The surface we are looking at is a patch of loops and helix, where exposed nonpolar side chains sit among arginines and histidines. It belongs to the bacillithiol system protein YtxJ from Neolewinella agarilytica, and an 84-residue minibinder is modelled covering it. None of these binders has been made or tested; structures and binding effects alike are predictions.

Here is the target: MNWHHITSVNDIETIIDRSRVVPCLILKHSTRCPISSMAKNRLEMSWDINEEELDTYFLDLIRYRDVSNQIAATFGVQHESPQAILIKDGQAIYDASHLNIRIDDLRLAQSQDT

And here is the starting binder: NFARRLRRRFPTFRDAVRWMRRFVRRYLRSGGRLARRARASLEDARLLYLALRAFERSGIPDDDEDVESALLDTFATGFGGAFD

Predicted starting complex, target first:
């Protein structure tokens, strides 16, 4: 899997547009938090979705707090850390936080909203 | 909010982390019997234990709101129902 890095609020509009072609996963992550590192590592080790079927985006919460706040406002998902948000057709169709971030639940959410 | 109530019981966040780590360790040693209403799987409880211990050993500042909420909210999600 390849992480696209979110570094500005303009990237949010790019994600919205891209989500009309393929679903987009946003992972909010703090490098200071052991839970974030464990959640990201477990997601990577279990990842089995083809890159052409879902795009992955990484947000560094330490550097880009303003972008994180704009994501919460834009998609109507209360901020948590770590947090995974699945975007399709410009809307959040699924979110999970902390140790609830799991590949099986992500795959289920992707398939049921189609 | 259970996470806020838990945090307020302690003078510092690191005191709360120490208490949570000790609770999760006892939960694990009991095979989950210590808190039968807890929703944490034993596997998730082990990961949380390791995260709390890693934080205690780190130099990470106690004033990081994301770290504070992540640890408190993870504990509350897994164990909050056991304290009602």
């Amino acid at each position: 899997m390849n992480w696209h890095h979110i570094t500005s609020v303009n990237d949010i509009e790019t994600i919205i547009d891209r989500s009309r072609v393929v679903p987009c996963l946003i992972l909010k992550h703090s490098t200071r938090c052991p839970i974030s590192s464990m959640a990201k590592n477990r997601l990577e080790m279990s990842w089995d979705i083809n890159e052409e079927e879902l795009d992955t985006y990484f947000l560094d919460l330490i550097r880009y707090r303003d972008v994180s706040n704009q994501i919460a406002a834009t998609f109507g998902v209360q901020h948590e850390s770590p947090q995974a948000i699945l975007i399709k057709d410009g809307q959040a169709i699924y979110d999970a936080s902390h140790l609830n971030i799991r590949i099986d639940d992500l795959r289920l959410a992707q398939s049921q909203d189609t | 909010n259970f996470a806020r109530r838990l945090r307020r019981r302690f003078p510092t966040f690191r005191d709360a982390v120490r208490w949570m780590r000790r609770f999760v360790r006892r939960y694990l040693r009991s095979g989950g019997r210590l808190a039968r209403r807890a929703r944490a799987s034993l596997e998730d409880a082990r990961l949380l234990y390791l995260a709390l211990r890693a934080f205690e050993r780190s130099g990470i500042p106690d004033d990081d709101e994301d770290v504070e909420s992540a640890l408190l909210d993870t504990f509350a999600t897994g164990f909050g129902g056991a304290f009602d």

From the binder's third helix, Leu47, Ala51 and Ala54 lie across the target's Pro34, Ile35, Met38 and Leu99, while Asp44 pairs with target Arg42 and Arg102. The following loop brings Ile60 and Asp64 to target Arg32, and the fourth helix contributes Asp66, Val67, Leu71, Asp73 and Thr74. Each mutant is built on the best design so far, which we call the incumbent.

When Ala70→Tyr/Thr74→Asn is introduced into the starting design, predicted binding is greatly weakened. Ala70 only grazes target Cys33, Ser81 and His98, and Thr74 rests on target Leu99. The mutant cannot be placed reliably, so crowding by the tyrosine ring is just a plausible guess.

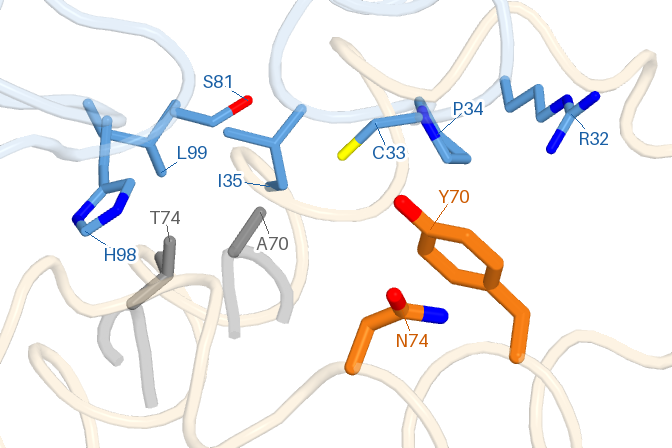
Ala70→Tyr/Thr74→Asn laid onto the incumbent's pose, with old side chains gray, new ones orange, and target residues including Cys33, Ser81, His98 and Leu99 blue. In every panel, a dashed line is a polar contact in that particular model; the text follows the consensus of the predictions, so the two can differ.

Ile60→Tyr/Thr74→Ser, compared with the incumbent, produces looser computed binding. Both positions keep their target partners, Arg32 and Leu99 respectively, but binder Asp44 loses its hold on Leu99. Serine lacks threonine's methyl group, so thinner cover of that leucine may contribute, though the tyrosine could also be responsible.

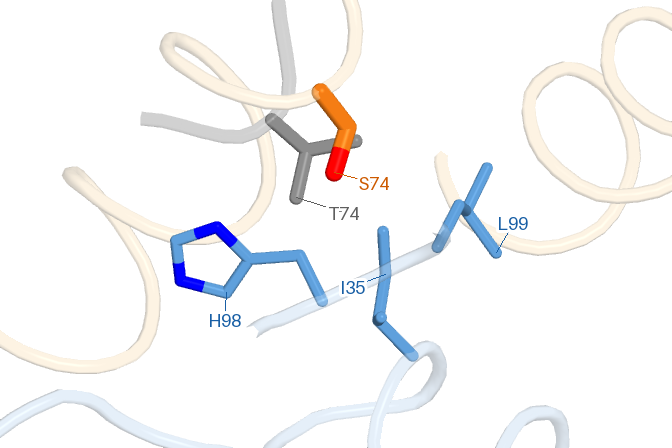
Thr74→Ser beside target Ile35, His98 and Leu99.

What Leu47→Ala/Asp64→Ala/Ala70→Thr does, basically, is reduce predicted binding sharply. Ala47 still reaches target Met38 but no longer Leu99, and Ala64 gives up the salt bridge to target Arg32. Thr70 gains packing against target Ile35 and a hydrogen bond to the backbone of Ser81. The binder also shifts, drawing its Ala51 off target Met38 and its Ala54 off target Pro34. A new salt bridge from binder Glu65 to target Arg65 apparently cannot repay these losses.

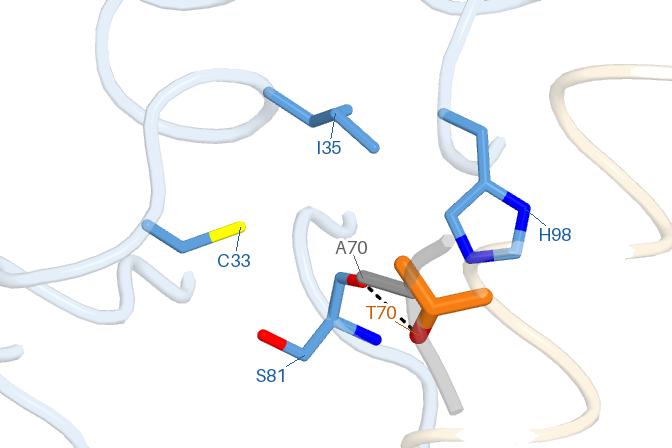
Ala70→Thr among target Cys33, Ile35, Ser81 and His98.

Relative to the incumbent, Ala51→Glu/Ala70→Gly is expected to bind far worse. Ala51 nestles against target Pro34, Ile35 and Met38, a poor setting for a charge, and glycine tends to destabilize helices. Either could matter, but there is no trustworthy complex to inspect.

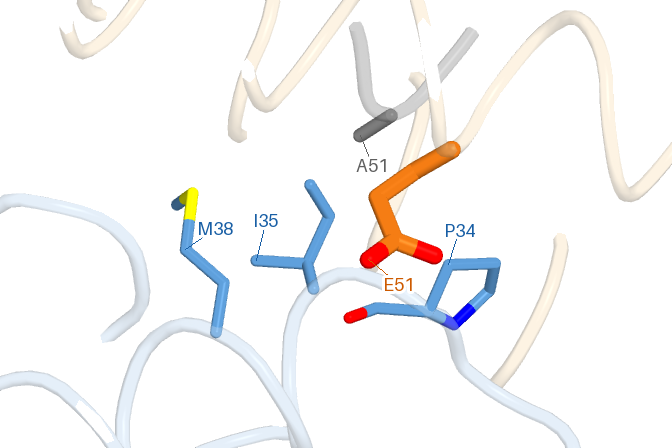
Ala51→Glu with target Pro34, Ile35 and Met38.

Phe55→Tyr/Asp64→Gln/Ala70→Arg is worth a look, because it severely impairs modelled binding. In the incumbent, Phe55 brushes target Pro34 and Asp64 pairs with target Arg32. Glutamine removes the charge behind that pairing, while arginine asks for much more room than alanine. The mutant's position is uncertain, and we cannot apportion the blame.

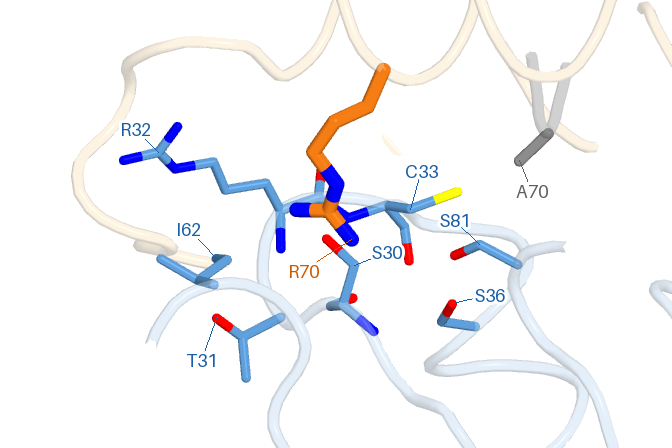
Ala70→Arg laid onto the incumbent's pose, near target Arg32, Cys33, Ser36 and Ser81.

Asp44→Glu/Thr74→Ile makes predicted binding much weaker. These look like mild substitutions, yet no dependable docking survives. Glutamate may be too long for the way Asp44 meets target Arg42 and Arg102, or isoleucine may fit target Leu99 less well than threonine does.

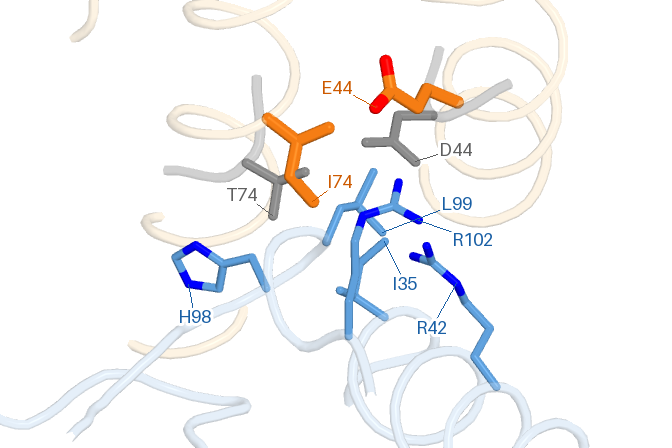
Asp44→Glu/Thr74→Ile with target Arg42, His98, Leu99 and Arg102.

When Ala54→Trp/Thr77→Tyr goes into the incumbent, computed binding falls steeply. Ala54 sits directly on target Pro34, whereas Thr77 only skims target Asn100. A tryptophan in so close a spot could hold the helix away, although the mutant gives no clear arrangement to confirm it.

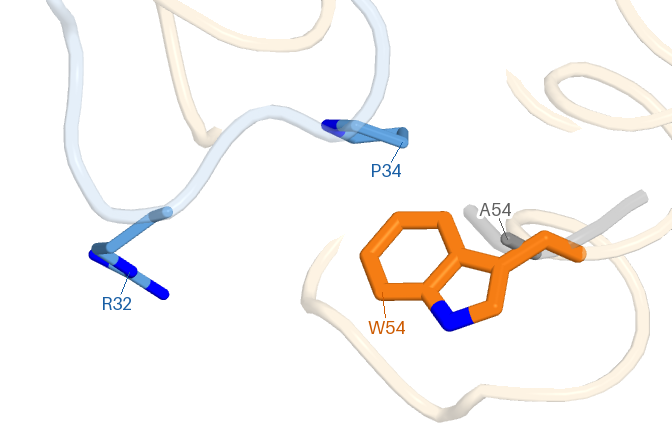
Ala54→Trp beside target Arg32 and Pro34.

Leu47→Ile/Thr74→Lys, set against the incumbent, produces far looser predicted binding. Both original residues lean on target Leu99, and Leu47 also meets target Met38. Moving a branch point and adding a charge may spoil that nonpolar fit; the new contacts cannot be assigned.

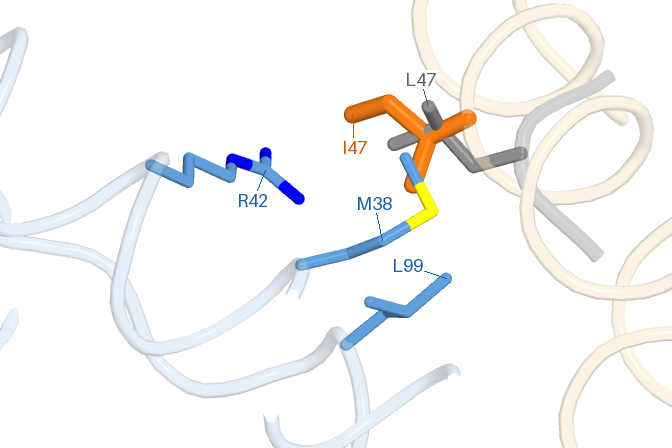
Leu47→Ile with target Met38, Arg42 and Leu99.

What Asp73→Ser/Gly81→Pro does is boost predicted binding, and this mutant becomes the incumbent. Asp73 lies against target His98, which the smaller serine hardly reaches, and binder position 81 has no lasting target contact as either residue. The contacts do not explain the gain.

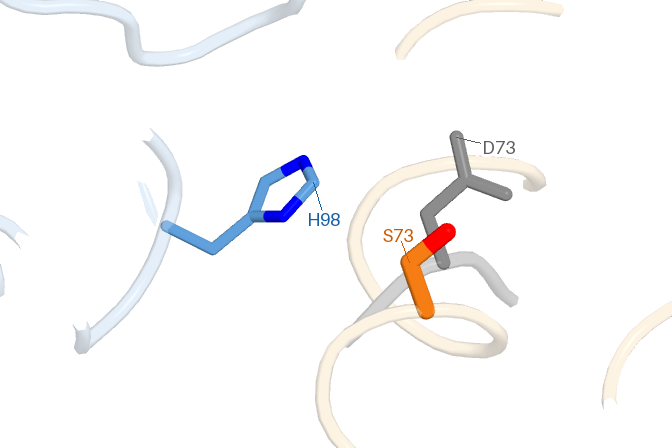
Asp73→Ser beside target His98.

Relative to this new incumbent, Ala51→Leu/Asp66→Thr/Thr77→Phe is predicted to bind far worse. Asp66 forms a salt bridge with target Arg65 and a hydrogen bond to His79, and threonine cannot supply its charge. Leucine, meanwhile, may overfill the space Ala51 occupies. Both are inferences, since the mutant finds no convincing placement.

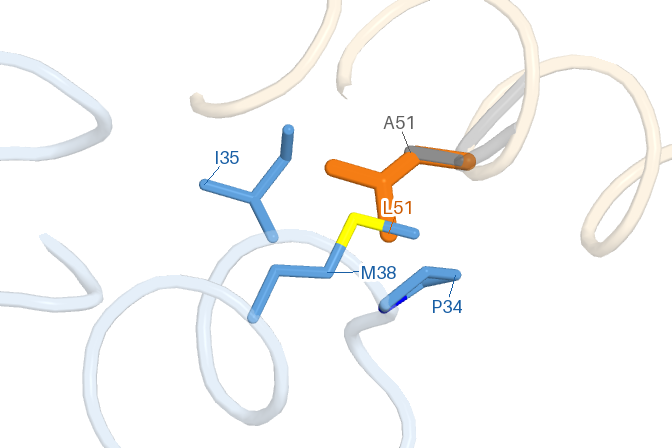
Ala51→Leu laid onto the incumbent's pose, with target Pro34, Ile35 and Met38.

Leu47→Met/Asp66→Ser/Ala70→Tyr deserves a look, because it badly impairs computed binding. In this incumbent, Ala70 rests against target Ile35, perhaps leaving little room for a ring. Serine removes the charge facing target Arg65, and methionine reshapes the side chain between target Met38 and Leu99. How the mutant would sit is unresolved.

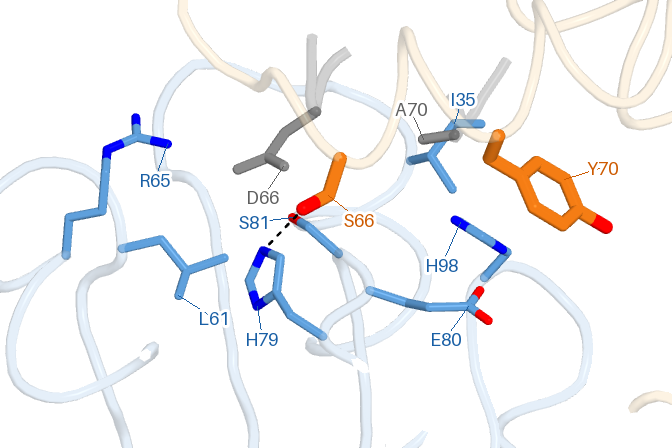
Asp66→Ser/Ala70→Tyr among target Ile35, Arg65, His79 and Ser81.

Asp66→Glu/Ala70→His makes modelled binding much weaker. This time the charge opposite target Arg65 is preserved, and still no reliable complex emerges. Perhaps aspartate's shorter reach matters, or perhaps histidine is too bulky beside target Ile35.

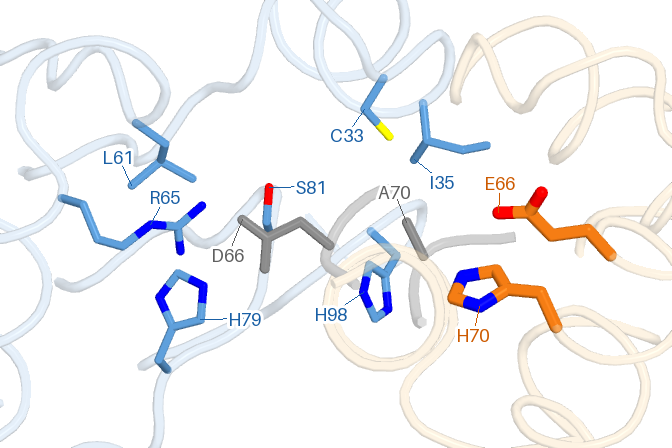
Asp66→Glu/Ala70→His laid onto the incumbent's pose, near target Ile35, Arg65, His79 and Ser81.

When Ile60→Thr/Ala70→Ser is introduced, predicted binding is left essentially unchanged, and the incumbent stays. Thr60 keeps only a trace of isoleucine's contact with target Arg32. Ser70 trades packing on target Ile35 for a hydrogen bond to the backbone of target Ser81. A small hydroxyl seems to fit here, though a gain and a loss could be cancelling.

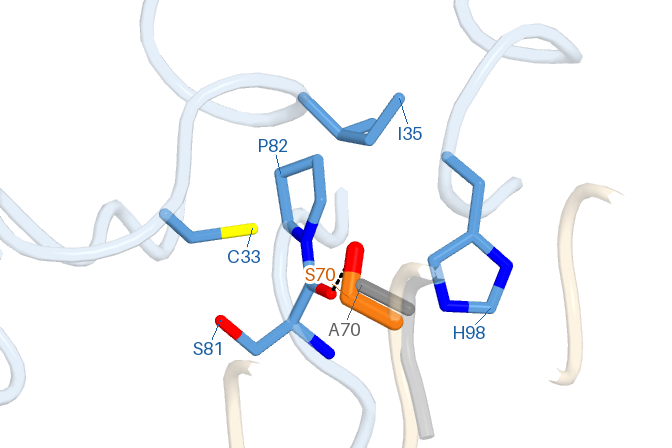
Ala70→Ser with target Cys33, Ile35, Ser81 and Pro82.

Val67→Ile/Ala70→Val, compared with the incumbent, produces far looser computed binding. Val67 lies on target Arg32 and Cys33, a helical turn from Ala70, and the mutant has no well-defined fit. Valine branches close to the backbone, as threonine does, which may be awkward at position 70, but this pair does not isolate that effect.

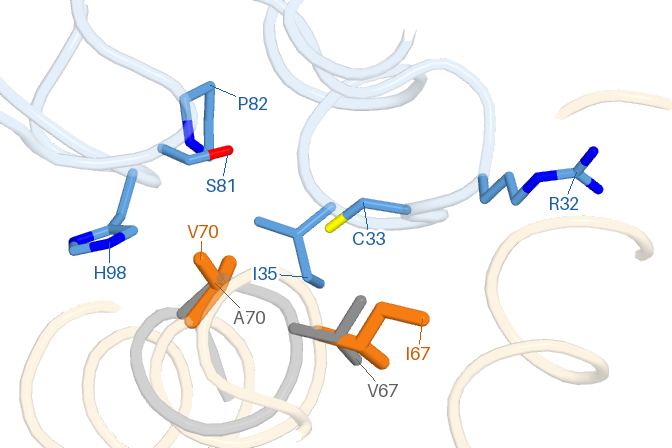
Val67→Ile/Ala70→Val among target Arg32, Cys33, Ile35 and Ser81.

What Ile60→Thr/Leu71→Ser/Ser73→Met does is cut predicted binding drastically. We have seen Thr60 tolerated alongside Ser70, so suspicion falls on the others. Serine would strip away Leu71's nonpolar contact with target Ile35, and methionine adds bulk near target His98, although no firm structure shows either effect.

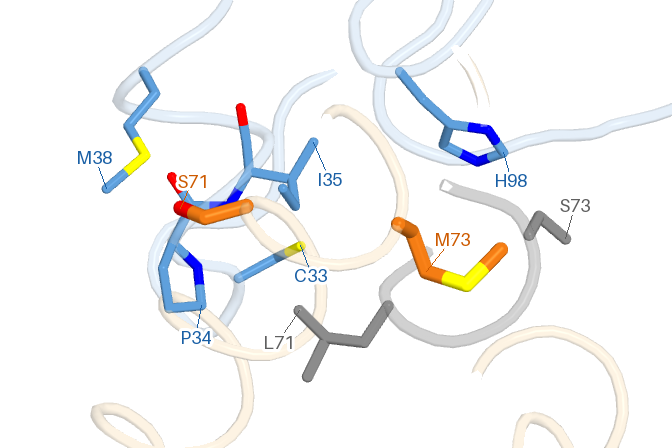
Leu71→Ser/Ser73→Met laid onto the incumbent's pose, with target Pro34, Ile35 and His98.

Relative to the incumbent, Asp44→Ser/Ala51→Leu is expected to bind much worse. Serine cannot form aspartate's salt bridges to target Arg42 and Arg102, and leucine again faces target Pro34, Ile35 and Met38. The binding geometry is unclear, as with every enlargement of Ala51 so far, which suggests a tight space.

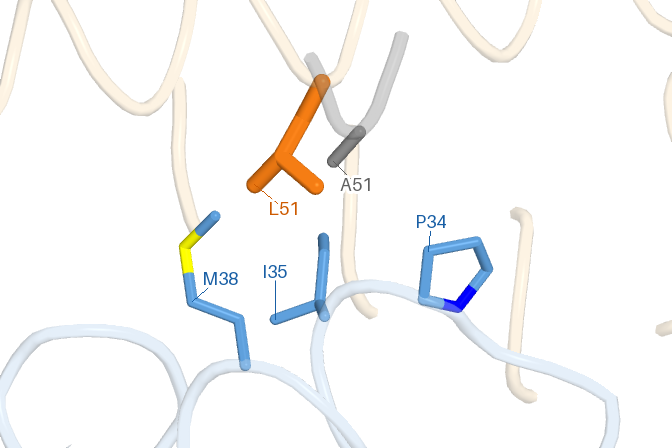
Ala51→Leu beside target Pro34, Ile35 and Met38.

Phe55→Tyr/Leu71→Phe is worth a look, because it improves predicted binding, and both substitutions carry forward. Tyr55 settles onto target Pro34, which Phe55 only brushed. Phe71 keeps leucine's contact with target Ile35 and extends to Pro34, although binder Leu47 slips off target Met38. Aromatic rings often pack well against proline, a likely reason for the gain. Tyr55 also appeared with Gln64 and Arg70, which now look the likelier causes of that earlier loss.

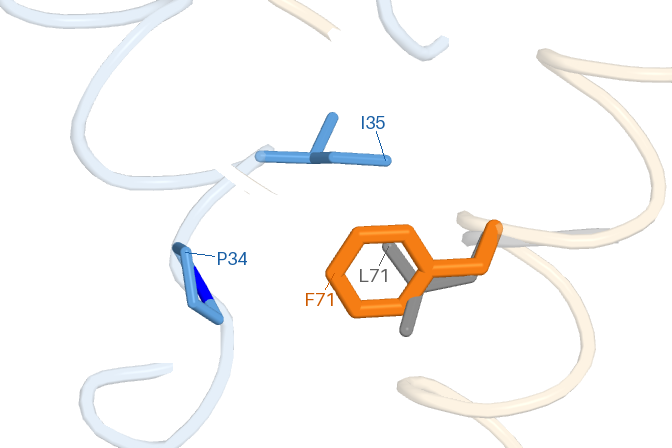
Leu71→Phe with target Pro34 and Ile35.

Asp44→Asn/Val67→Ile/Thr77→Arg makes predicted binding stronger, and this mutant replaces the incumbent. Asn44 gives up the salt bridges to target Arg42 and Arg102, but hydrogen-bonds to Arg42 and to the backbone of target Leu99, still lying against that leucine. Its amide can donate a hydrogen bond as well as accept one, which may suit this spot. Ile67 retains target Arg32 and Cys33, and Arg77 lightly reaches target Ser97, His98 and Asn100, where threonine had no stable contact. The credit belongs to the set, though it points to Val70 as the trouble in the earlier Ile67 mutant.

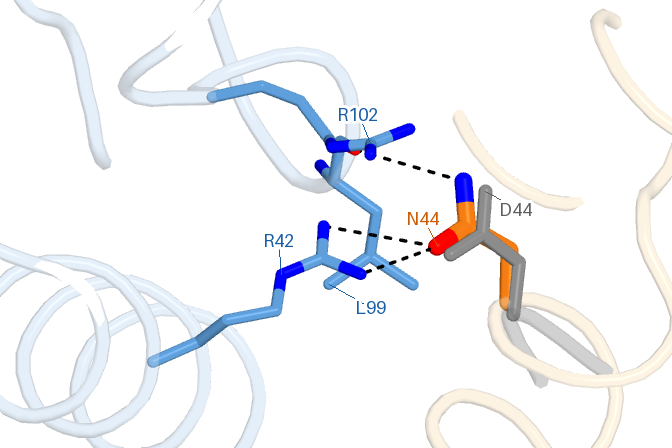
Asp44→Asn with target Arg42, Leu99 and Arg102.

That mutant is the best design overall, predicted to bind far better than the start. It carries Asp44→Asn/Phe55→Tyr/Val67→Ile/Leu71→Phe/Asp73→Ser/Thr77→Arg/Gly81→Pro.

Here is its sequence: NFARRLRRRFPTFRDAVRWMRRFVRRYLRSGGRLARRARASLENARLLYLALRAYERSGIPDDDEDIESAFLSTFARGFGPAFD

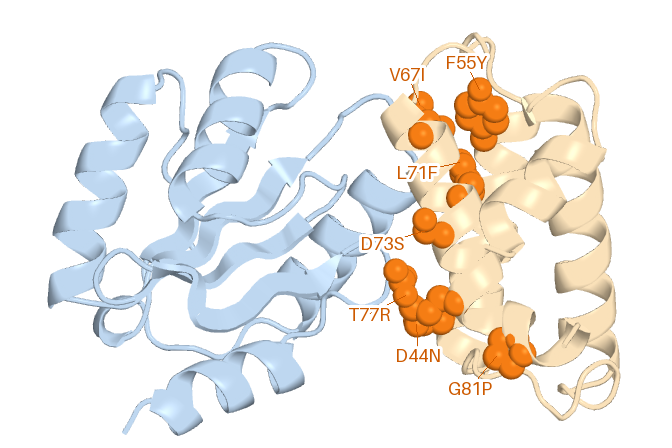
The whole final complex, with the target pale blue, the binder pale orange, and side chains that differ from the start as orange spheres.

So what does this target want? The predictions favor close nonpolar cover of its Pro34, Ile35, Met38 and Leu99. On the binder, that means alanines at 51 and 54, leucines at 47 and 50, both on target Met38 in the final complex, threonine at 74, and the aromatic pair Tyr55 and Phe71. Isoleucines at 60 and 67 lie along target Arg32.

Around that core, the predictions favor polar partners for the target's arginines: binder Asp63 and Asp64 for Arg32, binder Asp66 for Arg65 and nearby His79, and binder Glu43 and Asn44 for Arg42. With Glu43 supplying a salt bridge, position 44 apparently need not be charged.

They favor keeping binder position 70 as alanine or serine, and they argue against bulk at 51 and 54, replacing Asp64, Asp66 or Thr74, and shrinking the side chains at 47 or 71. Because every mutant combines substitutions, these preferences are inferred from the overall pattern: stay small where the helices press close, and add rings where they can reach the target's proline.